Biochemist: This site asks a binder to satisfy both a pocket of polar and aromatic groups and loops where hydrophobic side chains sit among charges. The target is a cupin type-2 domain-containing protein, and the binder a 90-residue helical minibinder.

Target: MGYHHLDPEDLPETEDYPCDRRGISDAAELHTLHAATYEMAPGEQLPRTYHYHQQREELFYVVSGTLRVETPEREFVVPAGDVFVAEPESPHRAFNPADAAESVKVLGVGAPKTDIALPYDADG

Starting binder: SYKGRIYSPAEKEEIRQTLIAIIARLKRVLAEAEGPGAGLLPVKLNENARQMLRDLIAEFEAVLAKVNQSRDDAIMSEAKKLIDDIMNPQ

Predicted complex (target, then binder):
């Protein structure tokens, strides 16, 4: 049994990461749920790589700014207050375009935490 | 001397088993992507993505080889980072 009250801004930044990521599930040592906050300056991206999972479901709640999400089908534009959901086997790359006027802040969650990322490439 | 995280013998064995399982899964994904049913897979991998898989397998195998030679905490930390990165691409 355990409870955690966390302010993500008090958590350490994730090293060598393409945006300002604060690992909530890492700090709480969760095993099933992945959770982190992401703040992306213009030109930054949420994931390390364009990827997919075979079992993991993912949800991104946009706290502020406008998130873009690249997928094989199309690019989605997700404004603050909206949610983007990736089903298993759905390649995606969430990002803030280089010409954006502001940063994007996102709460991202996913389960199961242990389902590995597989690499994806849009065009060879 | 190494000044980072210290791993118990049980944690070291768990990390090693996790590397083995990840390698096996990556190899199965690659084999399916290169096999006769590849065109029916939910996600189709182009040659660049298949090469990324081969490189990833090689990277994990190299770390597993280090772990099999030594359970040094620095080597275990290297392995843990590789595992964490592939499990937490975001």
């Amino acid at each position: 049994m355990g409870y955690h009250h966390l302010d993500p801004e008090d958590l350490p930044e994730t090293e060598d990461y393409p945006c300002d990521r604060r690992g909530i599930s890492d700090a709480a040592e969760l095993h099933t749920l992945h959770a982190a906050t992401y703040e992306m300056a213009p030109g930054e991206q949420l994931p390390r790589t364009y990827h997919y999972h075979q079992q993991r479901e993912e949800l991104f709640y946009v706290v502020s700014g406008t998130l873009r999400v690249e997928t094989p089908e199309r690019e989605f534009v997700v404004p603050a207050g909206d949610v983007f959901v990736a089903e298993p086997e759905s390649p995606h790359r969430a990002f803030n375009p280089a010409d954006a006027a502001e940063s994007v802040k996102v709460l991202g969650v996913g389960a199961p935490k242990t389902d590995i990322a597989l690499p994806y490439d849009a065009d060879g | 001397s190494y000044k980072g995280r210290i791993y118990s013998p049980a944690e070291k064995e768990e990390i090693r088993q996790t590397l083995i399982a990840i390698i096996a899964r990556l190899k199965r994904v690659l084999a399916e992507a290169e096999g006769p049913g590849a065109g029916l897979l939910p996600v189709k991998l182009n040659e660049n993505a298949r090469q990324m898989l081969r490189d990833l397998i090689a990277e994990f195998e190299a770390v597993l080889a280090k772990v099999n030679q030594s359970r040094d905490d620095a080597i275990m930390s290297e392995a843990k980072k590789l595992i964490d990165d592939i499990m937490n691409p975001q």

Structural biologist: All the structures and binding effects here are computed predictions, not measurements. Each step is compared with the parent sequence, the best design so far.

Biochemist: Do V43→I and Q90→D weaken binding?

Structural biologist: No, predicted binding is about unchanged. Binder loop residue 43 keeps its contacts with target Y52, E89, P91 and Y120. At the binder's tip, aspartate loses glutamine's hydrogen bonds to target H51 and E58 and sits near E58's like charge, but a salt bridge to target R56 may compensate. The parent sequence stays.

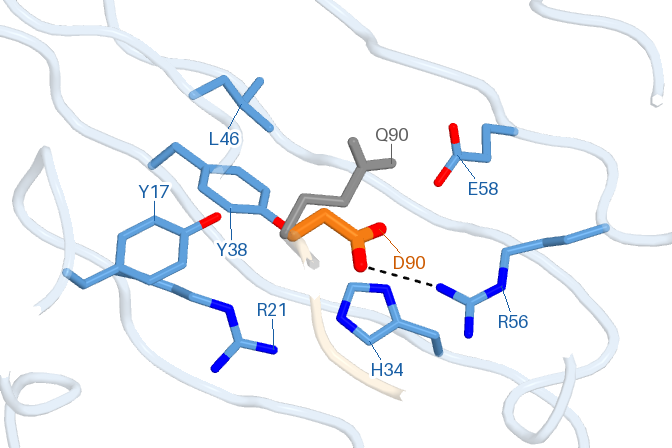
Q90→D, old side chain gray and new orange, with target R21, H34, R56 and E58 in blue. Dashes in these pictures mark polar contacts in a single prediction; the text goes by what most predictions agree on, which may be fewer bonds.

Biochemist: How would you rate P42→K with M87→Y for affinity?

Structural biologist: Null, by prediction, so neither is kept. The loop lysine adds a salt bridge to target E89, and the helix 3 tyrosine touches target D115 as well as T114 and I116, without evident benefit.

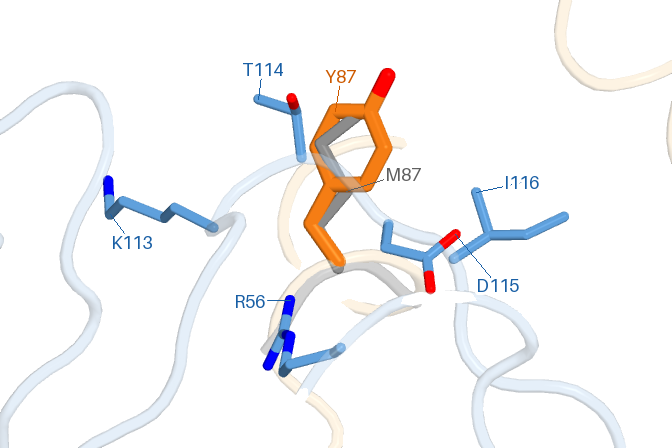
M87→Y with target R56, T114, D115 and I116.

Biochemist: Are L45→F and Q90→H expected to enhance or reduce affinity?

Structural biologist: Expected to reduce it greatly; both are dropped. Binder loop residue 45 still meets target Y52. Histidine loses the hydrogen bond to target H51 and contact with P47, while binder N46 loses its bond to target D121's backbone. Either ring could be responsible.

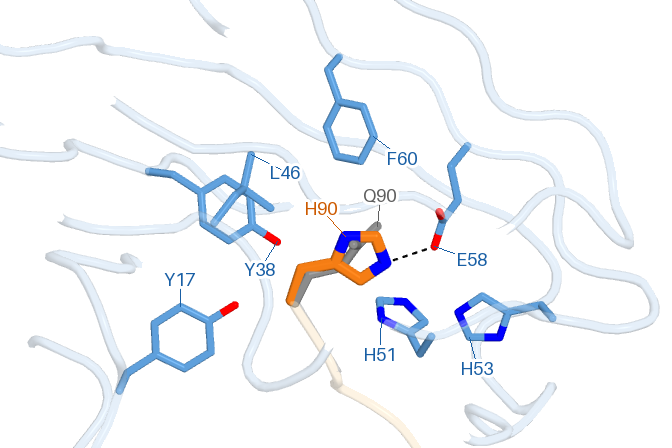
Q90→H with target Y38, H51, E58 and F60.

Biochemist: Do R25→Y and N48→K make a weaker binder?

Structural biologist: Yes, it is predicted weaker, so the parent sequence stands. In helix 1, tyrosine gives up the salt bridge to target D115, and binder I22 leaves target I116. In helix 2, lysine trades a hydrogen bond to target D121 for a salt bridge. Their effects cannot be separated.

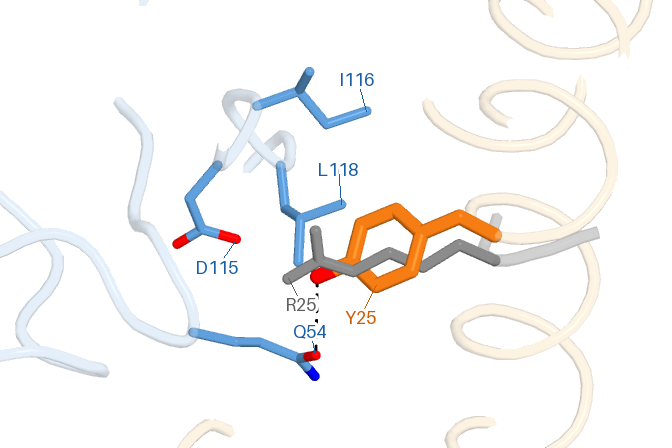
R25→Y with target Q54, D115, I116 and L118.

Biochemist: Rate R25→K with P89→R: positive, negative or null?

Structural biologist: Positive for predicted affinity, and this becomes the parent sequence. Lysine preserves arginine's contacts. In the binder's tail, R89 replaces proline's backbone bonds to target Y17 and R48 with ones to H53 and R56, and hydrogen-bonds to target T49. Binder Q90 gains side-chain bonds to target H34 and Y38. This rearrangement may explain the gain, though neither replacement is isolated.

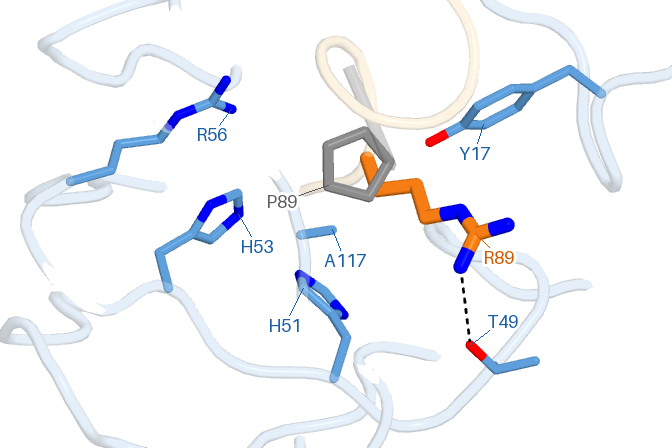
P89→R with target Y17, T49, H53 and R56.

Biochemist: Should M52→I with L53→N enhance or reduce affinity?

Structural biologist: A reduction is expected, and neither is kept. Both original helix 2 residues rest against target P119. Isoleucine maintains contact while asparagine only grazes it, so poorer hydrophobic cover is a possible cause.

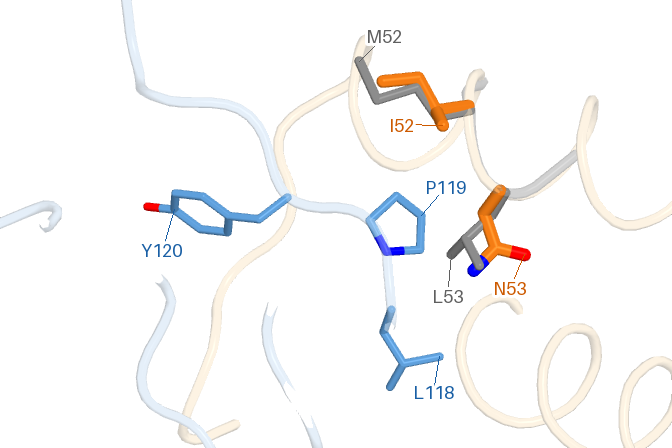
M52→I and L53→N with target L118, P119 and Y120.

Biochemist: Do L45→M and M52→F weaken binding?

Structural biologist: Yes, in the prediction, so both are discarded. Binder residue 45 shifts from target Y52 to P119, which phenylalanine also touches. Leaving Y52 may cost something, or P119 may suit the flexible methionine at binder position 52.

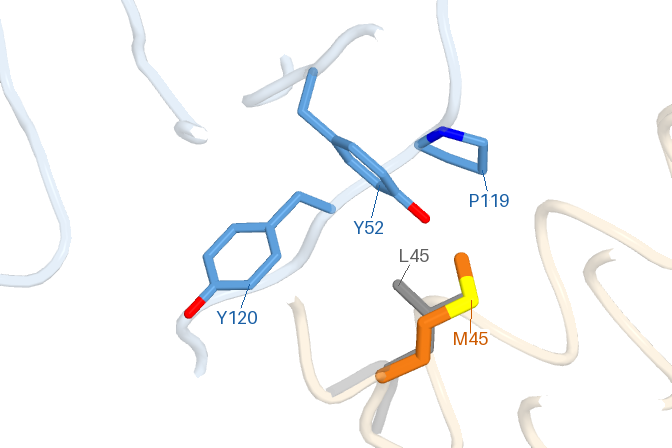
L45→M with target Y52, P119 and Y120.

Biochemist: How do K25→S and L56→N rate?

Structural biologist: Negative for computed affinity; the parent sequence stays. Serine, presumably too short, loses the bonds to target Q54 and D115 and scarcely reaches I116. Binder residue 56, in helix 2, only brushes target P119 either way.

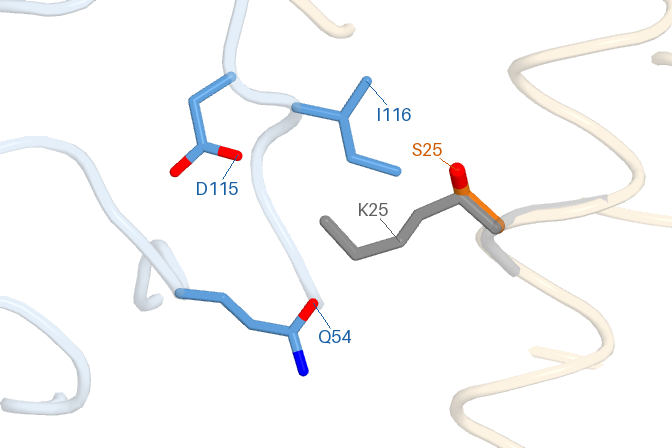
K25→S with target Q54, D115 and I116.

Biochemist: Is D72→T with R89→D enhancing or reducing?

Structural biologist: Expected to be enhancing, and both enter the parent sequence. Binder loop residue 72 has no lasting target contact before or after. D89 retains arginine's hydrogen bonds and adds others to the backbone of target R48 and T49. A carboxylate accepts bonds from backbone amides well and plausibly suits the neighboring positive charge, although T72 could contribute indirectly.

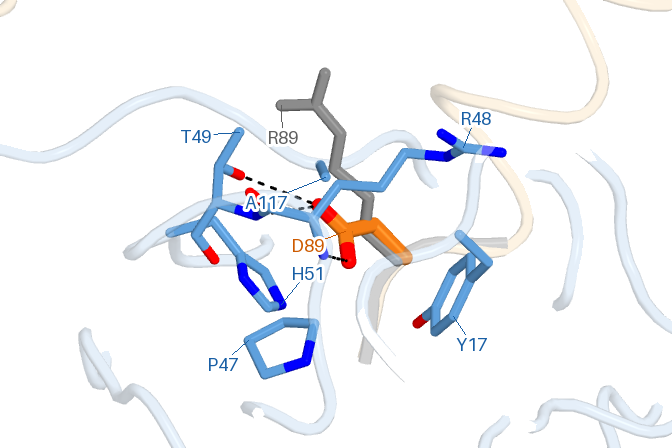
R89→D with target P47, R48, T49 and A117.

Biochemist: Do K25→E and N46→D make binding weaker?

Structural biologist: Yes, weaker as modelled, so neither stays. Glutamate forfeits the salt bridge to target D115. In the binder's loop, aspartate loses asparagine's hydrogen bonds to target D121's side chain and backbone, and probably repels that acid.

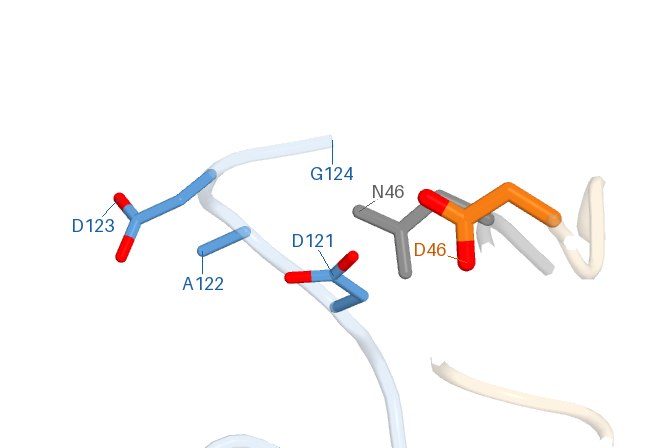
N46→D with target D121, A122 and D123.

Biochemist: What is your rating for L53→I with M87→R?

Structural biologist: Most likely null for predicted affinity, leaving the parent sequence in place. Isoleucine still meets target P119. Arginine loses methionine's contact with target I116 but keeps T114 and the backbone bond to R56, which needs no particular side chain.

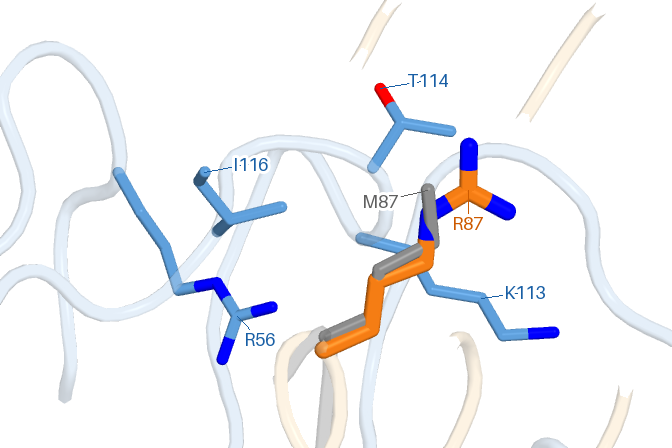
M87→R with target R56, T114 and I116.

Biochemist: Would A74→E with M87→R enhance or reduce affinity?

Structural biologist: It is expected to do neither, and is not adopted. Binder residue 74, in helix 3, makes no persistent target contact in either form. Arginine again gives up target I116, suggesting that this contact is dispensable.

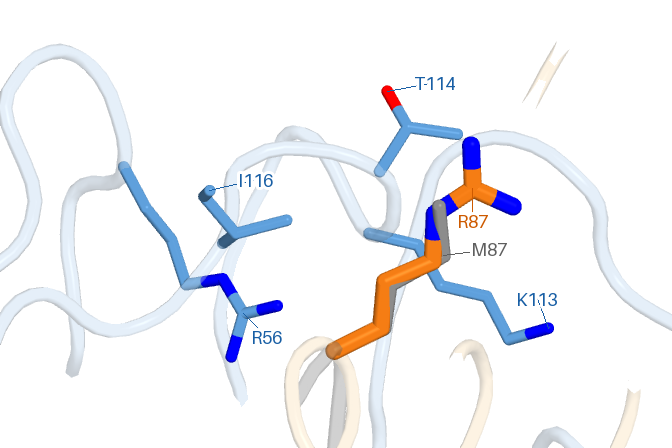
M87→R with target R56, K113, T114 and I116.

Biochemist: Do I22→V and K81→R weaken the binder?

Structural biologist: No, predicted binding is much the same, and the parent sequence holds. Valine in helix 1 still reaches target I116. Arginine in helix 3 keeps the salt bridge to target D16, adds one to E15 and avoids R48. The contacts don't explain why that brings no gain.

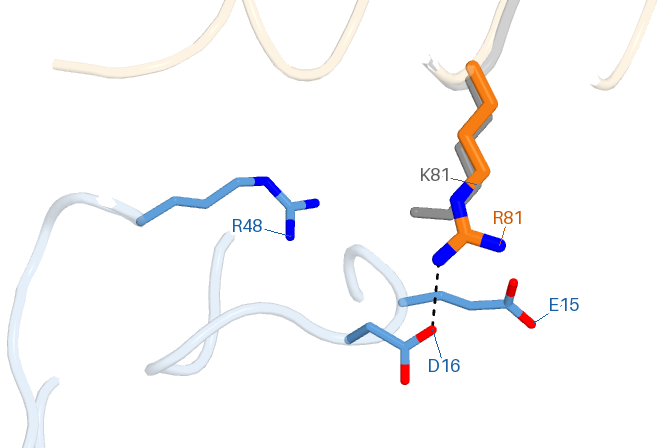
K81→R with target E15, D16 and R48.

Biochemist: Is V43→N with N88→L positive, negative or null?

Structural biologist: Negative, the prediction says, so both are dropped. Asparagine loses valine's hold on target Y52, E89, P91 and Y120, and binder A49 parts from target Y120. Leucine, ending helix 3, leans on target H34 instead of R21. The lost packing seems the likelier cause.

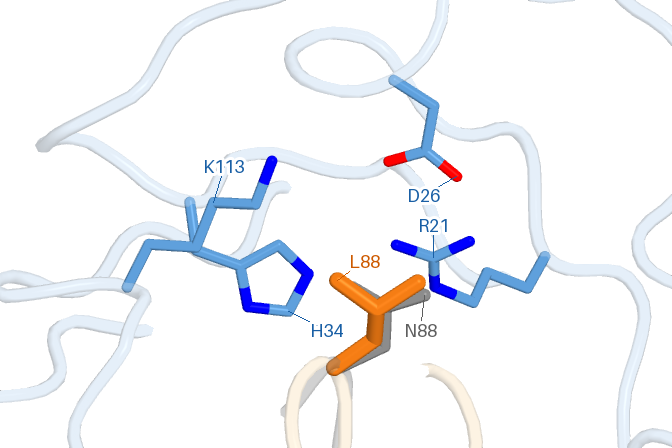
N88→L with target R21, D26 and H34.

Biochemist: Are A49→I and D85→Y enhancing or reducing?

Structural biologist: Expected to be strongly reducing; neither is kept. Isoleucine in helix 2 touches target D121 as well as Y120, while binder L45 and N48 lose packing, which suggests crowding. Tyrosine in helix 3 stays against target R48 but cannot form aspartate's salt bridge. Both may matter.

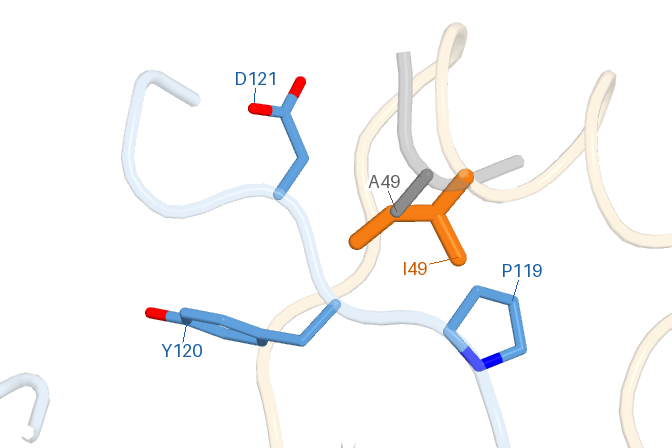
A49→I with target P119, Y120 and D121.

Biochemist: Does K25→V with L53→E weaken binding?

Structural biologist: No, computed binding is about unchanged, and the parent sequence remains. Valine loses the salt bridge to target D115 but stays against I116, so packing may matter more than charge there. Glutamate only skims target L118 and P119, while binder N46 gains a possibly compensating hydrogen bond to target D123.

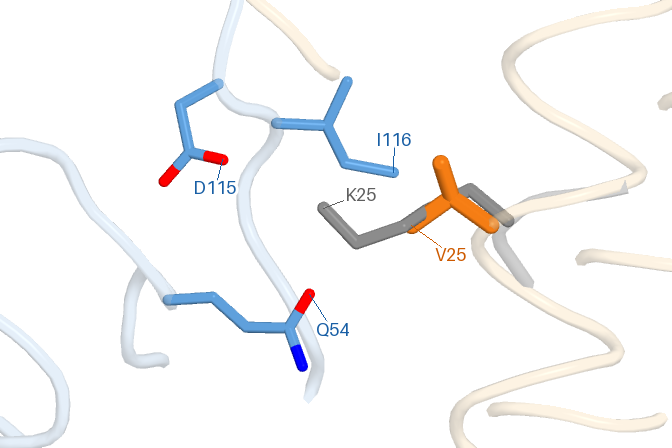
K25→V with target Q54, D115 and I116.

Biochemist: How would you rate L26→V with V43→T?

Structural biologist: Null for predicted affinity, so neither carries forward. Valine in helix 1 largely withdraws from target I116. Threonine, shaped like the valine it replaces, keeps target Y52, P91 and Y120 and hydrogen-bonds to E89.

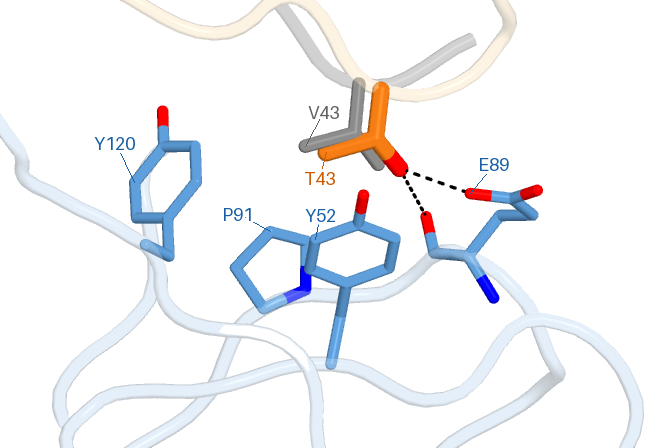
V43→T with target Y52, E89, P91 and Y120.

Biochemist: Should V43→T with N48→Y enhance or reduce affinity?

Structural biologist: A large reduction is expected, and the pair is dropped. Threonine again bonds to target E89, though it loses P91. Tyrosine touches target D121 without asparagine's hydrogen bond. Since threonine is tolerated in the previous step, N48→Y is the likelier cause.

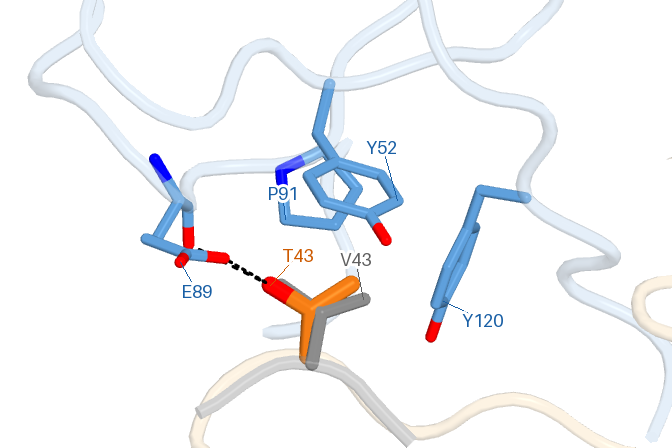
V43→T beside target Y52, E89, P91 and Y120.

Biochemist: Which design comes out best overall?

Structural biologist: The one carrying R25→K, D72→T and P89→D, the last by way of arginine. It is predicted to bind far better than the start, with a confidently modelled interface.

Final binder: SYKGRIYSPAEKEEIRQTLIAIIAKLKRVLAEAEGPGAGLLPVKLNENARQMLRDLIAEFEAVLAKVNQSRTDAIMSEAKKLIDDIMNDQ

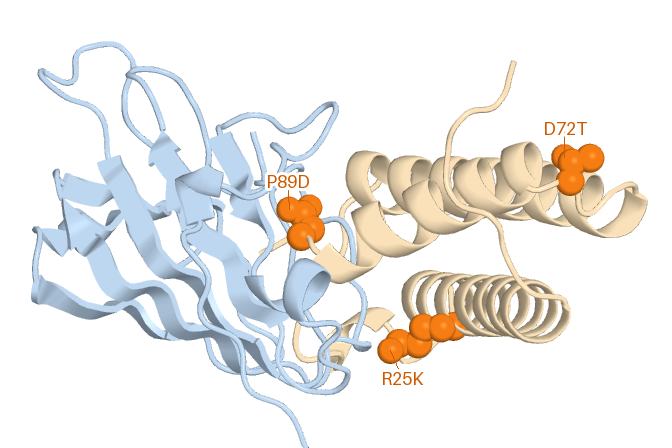
The final complex, target pale blue and binder pale orange, with side chains that differ from the start as orange spheres.

Biochemist: So what does this target want from a binder?

Structural biologist: The predictions favor a hydrogen-bonding tail: aspartate at binder position 89 against target R48 and T49, and glutamine at 90 among target Y38, E58 and F60. They also favor binder D85 opposite target R48, and neutral amides at binder 46 and 48 for target D121.

Hydrophobic contacts supply much of the rest: valine or a similar branched residue at binder 43, leucine at 45, a small alanine at 49, methionine at 52 over target P119, and a residue at 25 that reaches target I116, as lysine does. Binder positions 22, 26, 81 and 87 appear more forgiving.

The predictions disfavor an acid at binder 46, serine at 25, asparagine at 43, bulk at 48 or 49, and aromatic rings at 45, 52, 85 or 90. Because the replacements come in pairs, each of these preferences remains an inference.